Target, a stress-response A/B barrel domain-containing protein: MAIVHALIVKGKAEAIANPDLFASKVIAGFATVDIVKSVRAGYSINGAEQHKGYNFTLLLEFEDEAALKTYLEAPELKAKKAEFLDPLVEDIIIIDFKY

Starting binder, a nanobody: EVQLVESGGGLVQPGRSLTLSCAASGFTISTAFMGWYRQAPGKQRELVAAIFLEGIVYADSVKGRFTISRDNAKNSIYLQMNSLRPEDTALYYCARRDVGTISKNPYVWGQGTQVTVSS

Structure prediction before any mutation:
């Protein structure tokens, strides 16, 4: 069972202005975290009526719920979010699920 | 078969520069997550720099002194190390990380190249 930590992002104007750079930096930043087993991200291909400005999604996958808990409590997570995500984010919706 | 071969390590005085090279075979680096890591004696291996597409990440301790680069034609990455300090002494590893699937072993590591910064 994989655990998905999904961050559904409304990006600030700077992130929207440089979408490929933002996506590449976000993926690169979170991929440096060993406990994160998979990193995927992308901009929406659908219109604003559906995504309501939340046009970028980051998916982090973990081996199990214990790994996710460890990641969420780690200083490394706070540092990565502060460096690569928070400065370019207006708002985030977070959904954790398993499959 | 996937292989990574580092070169360019050595003994240098503080303040000097070195360039590390990592030649990749068995895959194309242009769309891969590639990184330089280092391990000093008695310490855990740590990220130095990484590159993925246009995204570049540096450890705080090397920002402004080290530069990662990629040459797609040579299927290689480099680490330009300027203003070297004794604390940069470590075994430096090139690595590829799989970022698209869950894997028990998402890394492929090179053999490492030793960098020693000493008076």
């Amino acid at each position: 069972m994989a655990i998905v930590h999904a961050l559904i992002v409304k990006g600030k104007a700077e992130a929207i202005a440089n979408p490929d750079l933002f996506a590449s930096k976000v993926i690169a930043g979170f991929a440096t975290v060993d406990i994160v087993k998979s990193v995927r991200a992308g901009y929406s291909i659908n219109g604003a009526e559906q995504h309501k400005g939340y046009n970028f999604t980051l998916l982090l996958e973990f081996e199990d719920e214990a790994a996710l808990k460890t990641y969420l409590e780690a200083p490394e997570l706070k540092a990565k979010k502060a460096e690569f995500l928070d400065p370019l984010v207006e708002d985030i919706i977070i959904i954790d699920f398993k499959y | 078969e996937v292989q990574l071969v580092e070169s360019g390590g050595g003994l240098v005085q503080p303040g000097r520069s070195l360039t590390l090279s990592c030649a990749a075979s068995g895959f194309t680096i242009s769309t891969a997550f590639m990184g330089w890591y280092r391990q000093a004696p008695g310490k855990q291996r740590e990220l130095v720099a990484a590159i993925f597409l246009e995204g570049i990440v540096y450890a705080d301790s090397v920002k402004g002194r080290f530069t990662i680069s990629r040459d797609n034609a040579k299927n290689s990455i480099y680490l330009q190390m300027n203003s070297l300090r004794p604390e940069d002494t470590a075994l430096y590893y090139c690595a590829r990380r799989d970022v698209g699937t869950i894997s028990k072993n998402p890394y492929v590591w090179g053999q490492g190249t030793q960098v020693t910064v000493s008076s």

The site comprises a target helix bearing Ile27, Ala28, Ala31 and Thr32, the following loop and strand through Arg40, and nearby Glu61, Glu83 and Phe84. All three binder CDR loops take part, along with some framework. Numbering is sequential along each chain and follows no antibody scheme.

All structures and binding effects here come from computation rather than measurement. Each candidate makes one replacement in the working design, the best variant so far, and only predicted improvements are carried forward.

## Candidate 1

Problem: Binder Val99, in CDR3, hydrogen-bonds backbone to backbone with target Val39. Report the expected binding outcome of p.Val99Ile relative to the start.

Solution: Likely much improved, so Ile99 enters the working design. It keeps that bond, packs against target Ala31 and adds a backbone hydrogen bond to target Ser38, while binder Arg97 gains one to the backbone of target Asp34. The extra carbon probably fills a small gap beside the helix.

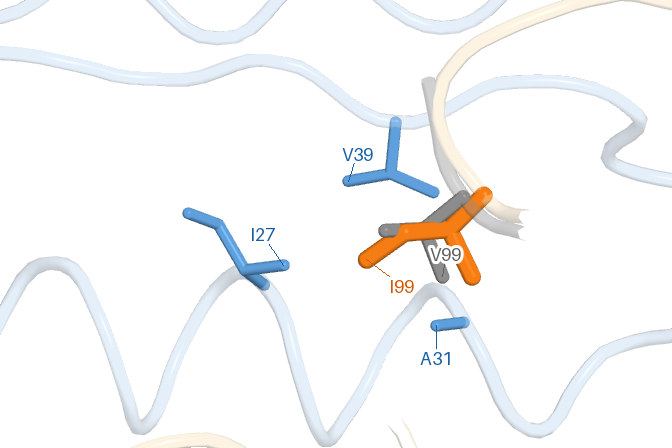
p.Val99Ile near target Ile27, Ala31 and Val39, with the old side chain gray, the new one orange and target residues blue. Here and below, any dashes link polar atoms that lie close in one sampled model; the text goes by what most predictions agree on, which may be fewer bonds.

## Candidate 2

Problem: Binder Gly55, in CDR2, grazes target Ser24, Lys25 and Ala28. Can p.Gly55Trp be regarded as beneficial for engaging the target?

Solution: No, it is predicted to be severely detrimental. No reliable bound structure emerges. The indole may crowd the helix, or the loop may need glycine's backbone freedom.

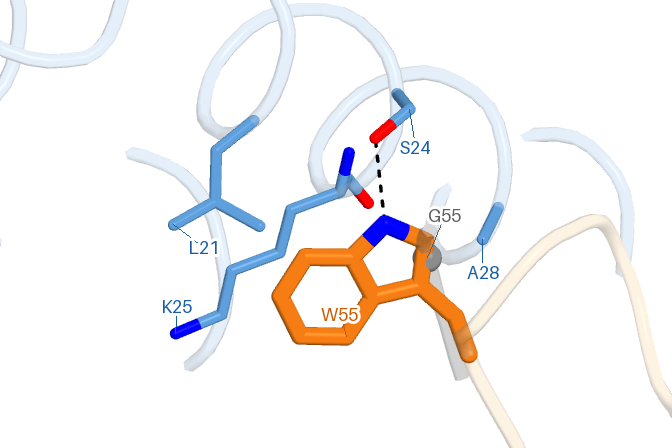
p.Gly55Trp with target Leu21, Ser24, Lys25 and Ala28.

## Candidate 3

Problem: Binder Arg97, in CDR3, hydrogen-bonds to the backbone of target Ala31, Val33, Asp34 and Val36. Tighter or looser binding after p.Arg97Asp?

Solution: Far looser, by prediction, and the binder's placement becomes uncertain. Arginine can donate hydrogen bonds to carbonyls exposed where a helix ends, whereas short, negative aspartate would probably repel them.

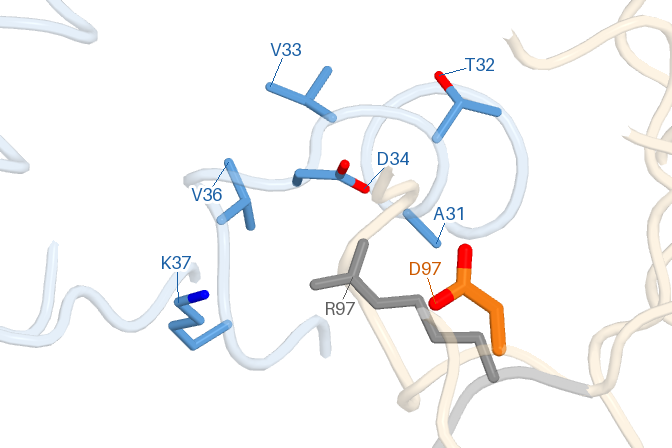
p.Arg97Asp laid onto the earlier pose, beside target Ala31 through Lys37.

## Candidate 4

Problem: Binder Val57, in CDR2, rests against target Ala28, Thr32 and Phe84. Report the expected effect of p.Val57Thr relative to the working design.

Solution: Likely greatly impaired, with no dependable model of the complex. Threonine has nearly valine's shape, which suggests that the cost lies in burying a hydroxyl in a largely nonpolar patch.

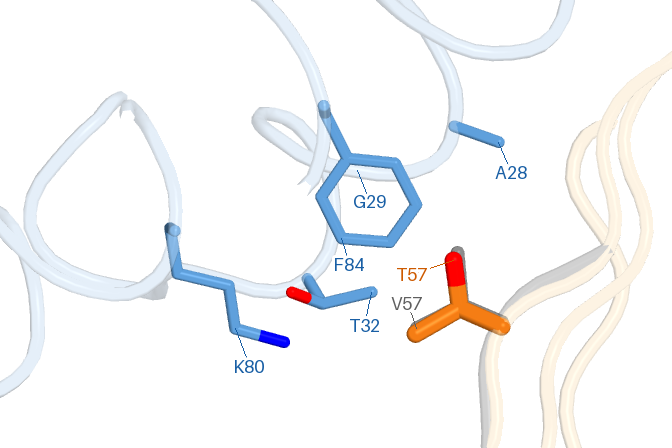
p.Val57Thr laid onto the earlier pose, near target Ala28, Thr32 and Phe84.

## Candidate 5

Problem: Binder Leu53, in CDR2, only brushes target Ser24. Does p.Leu53Phe benefit engagement?

Solution: No, it is predicted to be inconsequential, and Leu53 stays. Phenylalanine makes the same marginal contact, so the larger ring apparently finds no further surface to cover.

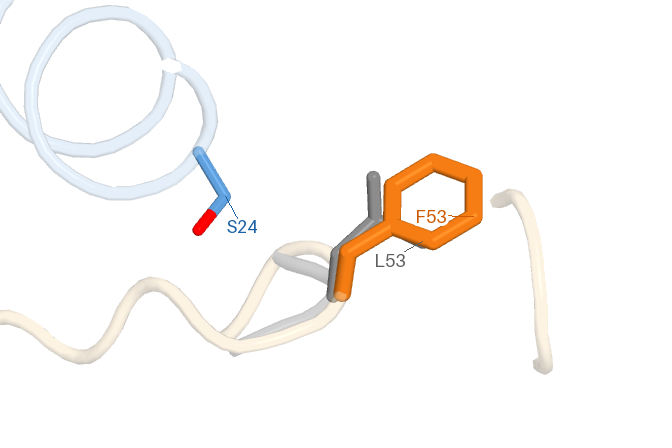
p.Leu53Phe beside target Ser24.

## Candidate 6

Problem: Binder Arg97 reaches from CDR3 to the target backbone at Ala31, Val33, Asp34 and Val36. Tighter or looser after p.Arg97Ser?

Solution: Much looser binding is expected, and no convincing bound arrangement appears. Serine is neutral, so aspartate's negative charge is unlikely to be the whole explanation at this position. Both probably lack the reach and hydrogen-bond donors to replace arginine.

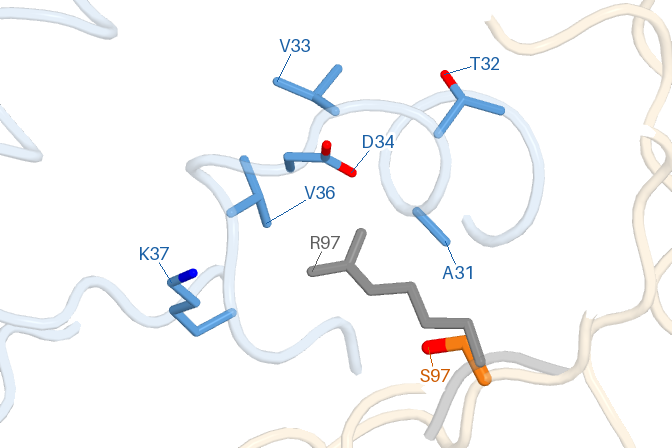
p.Arg97Ser laid onto the earlier pose, beside target Ala31 through Lys37.

## Candidate 7

Problem: Binder Phe52, in CDR2, lies against target Ile27. Give the expected binding outcome of p.Phe52Leu.

Solution: Likely impaired relative to the working design. Leucine touches target Ile27 and also Ala28, so the contacts alone do not explain the loss. A flat ring may simply fit this helix face better.

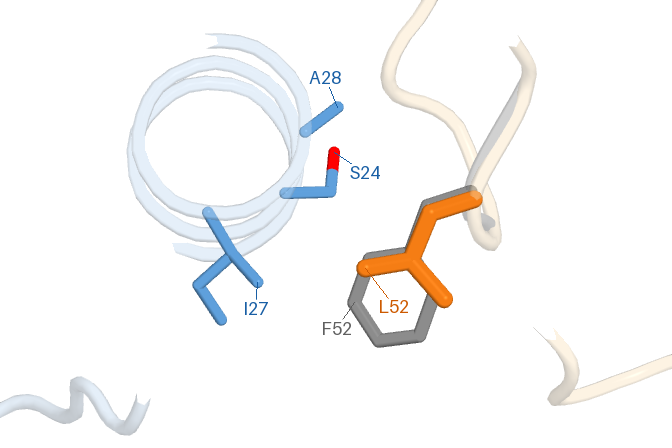
p.Phe52Leu with target Ser24, Ile27 and Ala28.

## Candidate 8

Problem: Binder Tyr107, in CDR3, hydrogen-bonds to target Asp34. Can p.Tyr107Gly be considered beneficial?

Solution: No, it is computed to be highly detrimental, leaving the binding geometry unresolved. Glycine has no side chain to reach the target loop, and its flexibility may also unsettle CDR3.

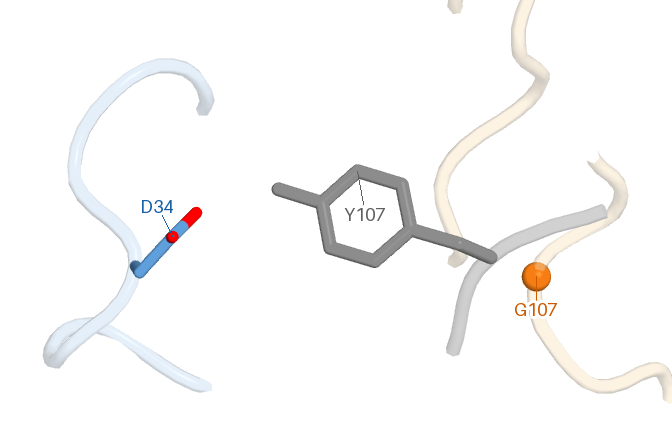
p.Tyr107Gly laid onto the earlier pose, beside target Asp34.

## Candidate 9

Problem: Binder Glu54, in CDR2, skims target Asp20, Leu21 and Ser24. Does binding tighten or loosen after p.Glu54Val?

Solution: It is predicted to loosen. Valine gains packing against target Leu21, so the contacts leave the result unexplained. Perhaps a β-branched, nonpolar residue suits this part of the loop poorly.

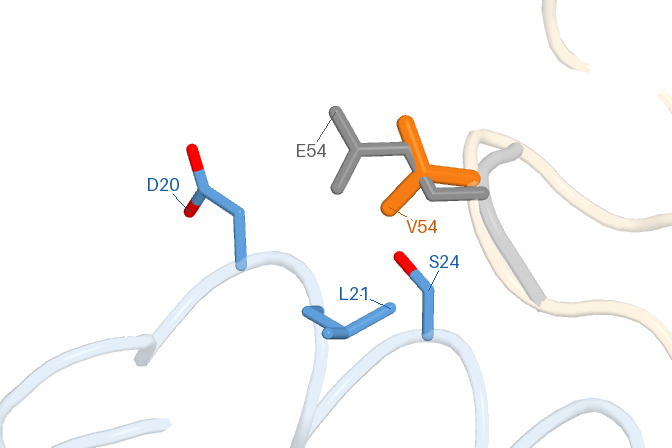
p.Glu54Val with target Asp20, Leu21 and Ser24.

## Candidate 10

Problem: Binder Phe33, in CDR1, covers target Ala28, Ala31 and Thr32. Report the expected outcome of p.Phe33Met.

Solution: Binding is likely impaired. Methionine still meets both alanines but no longer packs against Thr32. Binder Arg97 also loses its bonds to target Val33 and Asp34, and binder Ile99 its packing with target Ala31. The ring may therefore both cover the helix and brace CDR3.

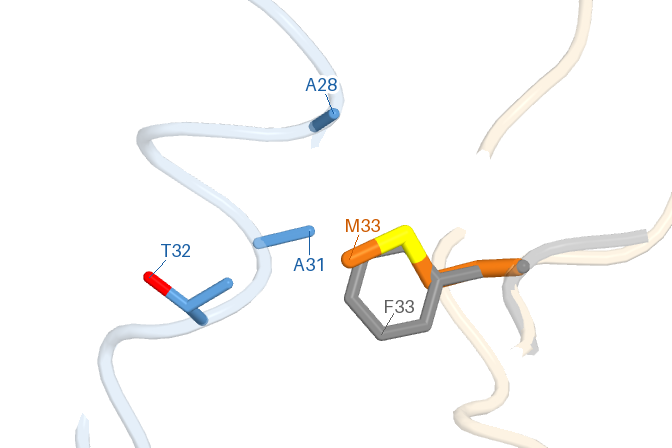
p.Phe33Met with target Ala28, Ala31 and Thr32.

## Candidate 11

Problem: With binder Phe33 seated on target Ala28, Ala31 and Thr32, is p.Phe33Leu beneficial for engagement?

Solution: No, it is modelled as strongly detrimental. Leucine makes only glancing contact with the helix. Binder Val57, Arg97 and Ile99 lose their respective interactions with target Thr32, Asp34 and Ala31. Binder Phe52 now meets target Ser24, and binder Glu54 bonds to the backbone of target Leu21 but nears the like-charged Asp20. Without the broad ring, the binder seems to settle into a poorer position.

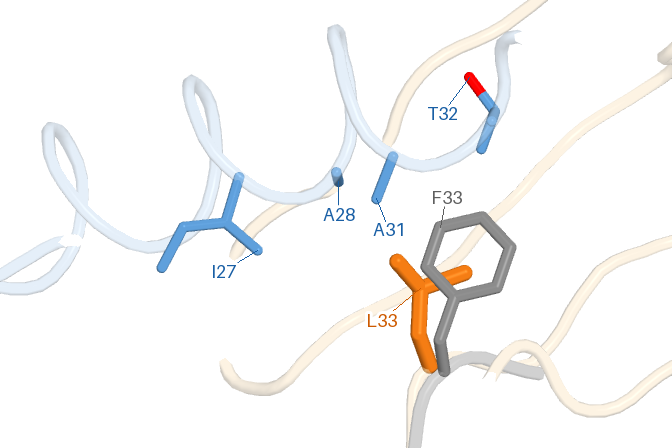
p.Phe33Leu with target Ile27, Ala28, Ala31 and Thr32.

## Candidate 12

Problem: The ring of binder Phe33 spans target Ala28, Ala31 and Thr32. Tighter or looser after p.Phe33Ser?

Solution: Far looser in the prediction, which yields no trustworthy complex. Small, polar serine presumably leaves this patch uncovered, since the target's short side chains offer little bulk of their own.

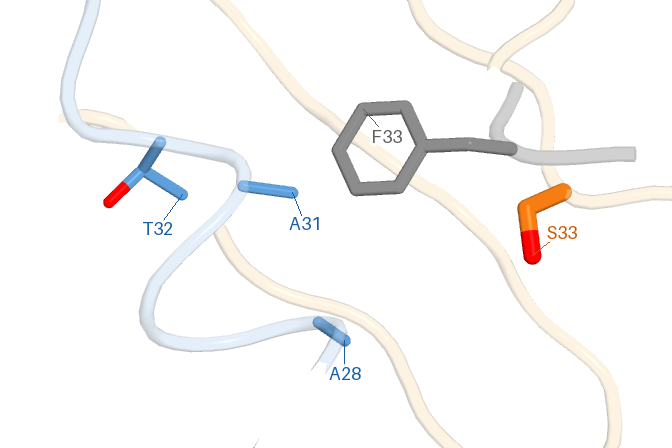
p.Phe33Ser with target Ala28, Ala31 and Thr32.

## Candidate 13

Problem: Binder Val57 nestles among target Ala28, Thr32 and Phe84. State the expected binding outcome of p.Val57Ser.

Solution: Likely much impaired, and the binder cannot be placed reliably. Like threonine, serine brings a hydroxyl and gives up nonpolar surface, supporting the inference that this spot between target helices needs a hydrophobic side chain.

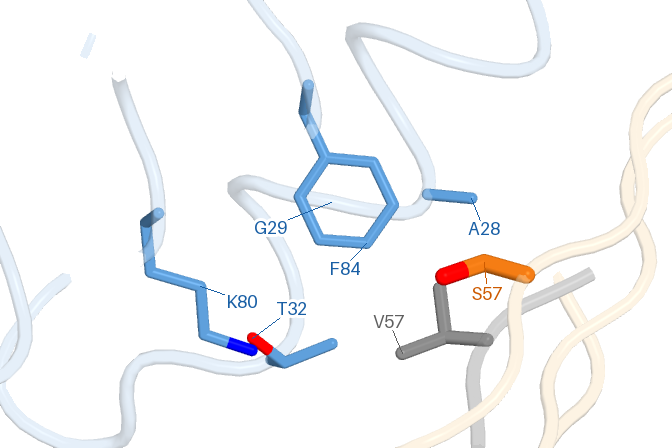
p.Val57Ser near target Ala28, Thr32 and Phe84.

## Candidate 14

Problem: Binder Ile99 contacts target Ala31 and makes backbone hydrogen bonds with target Ser38 and Val39. Can p.Ile99Leu be regarded as beneficial?

Solution: No, it is expected to be detrimental. Leucine keeps those contacts, but binder Arg97 loses its bond to target Asp34. Moving the side chain's branch point may alter how CDR3 sits, even at equal volume.

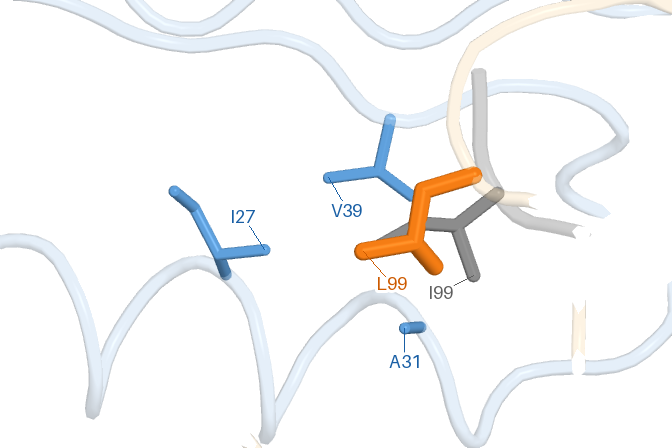
p.Ile99Leu with target Ile27, Ala31 and Val39.

## Candidate 15

Problem: Binder Ile56, in CDR2, has only faint contact with target Phe84. Tighter or looser after p.Ile56Met?

Solution: Neither, really, as modelled, so Ile56 remains. Methionine's contact is just as faint, suggesting that this side chain contributes little to the interface.

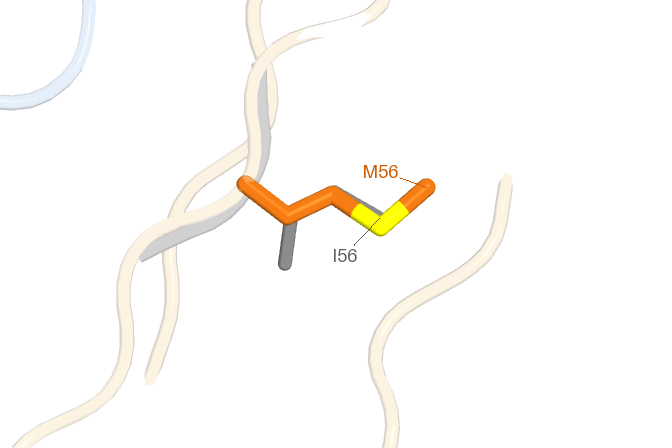
p.Ile56Met, with no target residue close enough to be drawn.

## Candidate 16

Problem: Binder Gly100, in CDR3, makes a backbone hydrogen bond to target Arg40. Report the expected outcome of p.Gly100Tyr.

Solution: Binding is likely improved, and Tyr100 joins the working design. It keeps the bond and packs against Arg40, although binder Ile99 loses its bond to target Ser38. Aromatic rings pair well with arginine's long, flat-tipped side chain, which probably outweighs that loss.

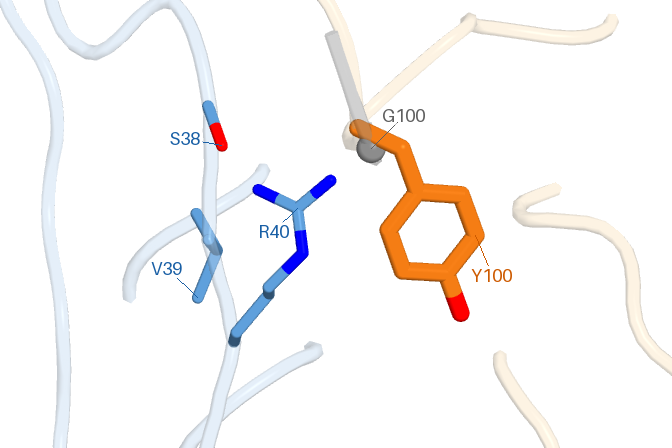
p.Gly100Tyr with target Ser38, Val39 and Arg40.

## Candidate 17

Problem: Binder Ile99 now touches target Ala31 and pairs with the backbone of target Val39. Is p.Ile99Trp beneficial for engagement?

Solution: No, it is predicted to be very detrimental, with no credible bound structure. The space that accommodates isoleucine is probably too small for an indole, which could pry the paired backbones apart.

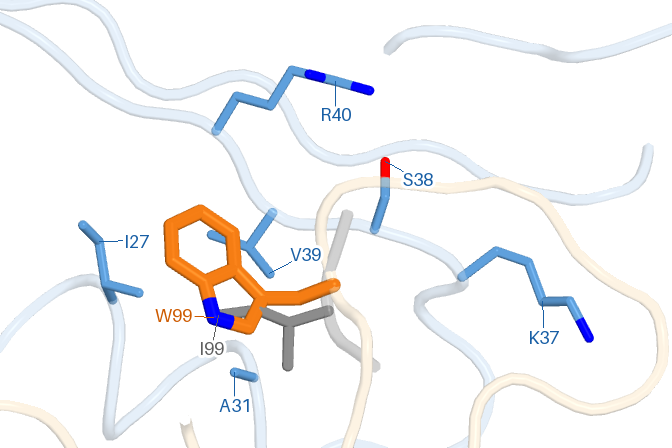
p.Ile99Trp with target Ile27, Ala31 and Lys37 through Arg40.

## Candidate 18

Problem: Binder Tyr100 lies against target Arg40 and makes a backbone hydrogen bond to it. Tighter or looser after p.Tyr100Asn?

Solution: Looser, by prediction. The backbone bond survives and binder Ile99 regains its bond to target Ser38, but the packing against Arg40 disappears. Glycine lacks it too, which points to the ring as the source of tyrosine's advantage.

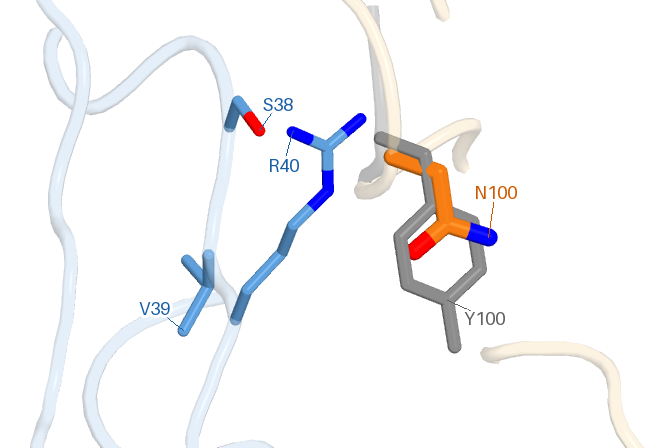
p.Tyr100Asn with target Ser38, Val39 and Arg40.

## What the predictions favor

The best design of the series carries p.Val99Ile and p.Gly100Tyr and is predicted to bind far better than the start, with a confidently modelled interface.

Final sequence: EVQLVESGGGLVQPGRSLTLSCAASGFTISTAFMGWYRQAPGKQRELVAAIFLEGIVYADSVKGRFTISRDNAKNSIYLQMNSLRPEDTALYYCARRDIYTISKNPYVWGQGTQVTVSS

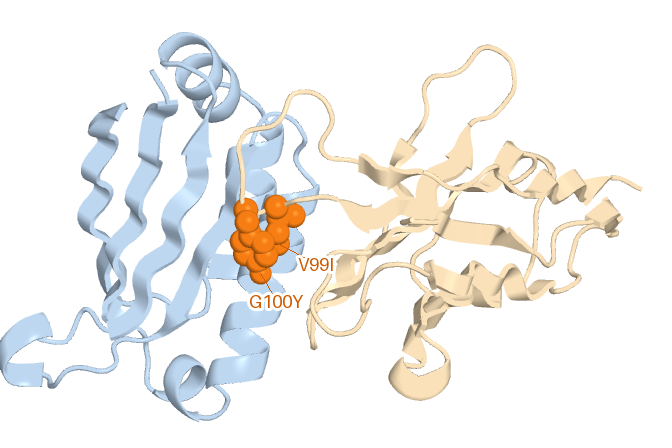
The whole final complex, with the target pale blue, the binder pale orange and the changed side chains, Ile99 and Tyr100, as orange spheres.

Against the target's helices, the predictions favor a nonpolar binder surface: aromatic Phe33 over target Ala28, Ala31 and Thr32, aromatic Phe52 by target Ile27, and hydrophobic Val57 by target Phe84. In the binder framework, Leu47 touches target Thr32 and Lys63 forms a salt bridge with target Glu83, but neither is varied here.

Along the target's loop and strand, they favor binder Arg97 for bonding to the backbone, Ile99 for its fit beside target Ala31, Tyr100 against target Arg40, and Tyr107 reaching target Asp34.

The replacements tried at binder positions 53 and 56 make little predicted difference. The predictions advise against removing the rings at 33, 52, 100 or 107, putting a hydroxyl at 57, shortening Arg97, or placing valine at 54, tryptophan at 55, or leucine or tryptophan at 99.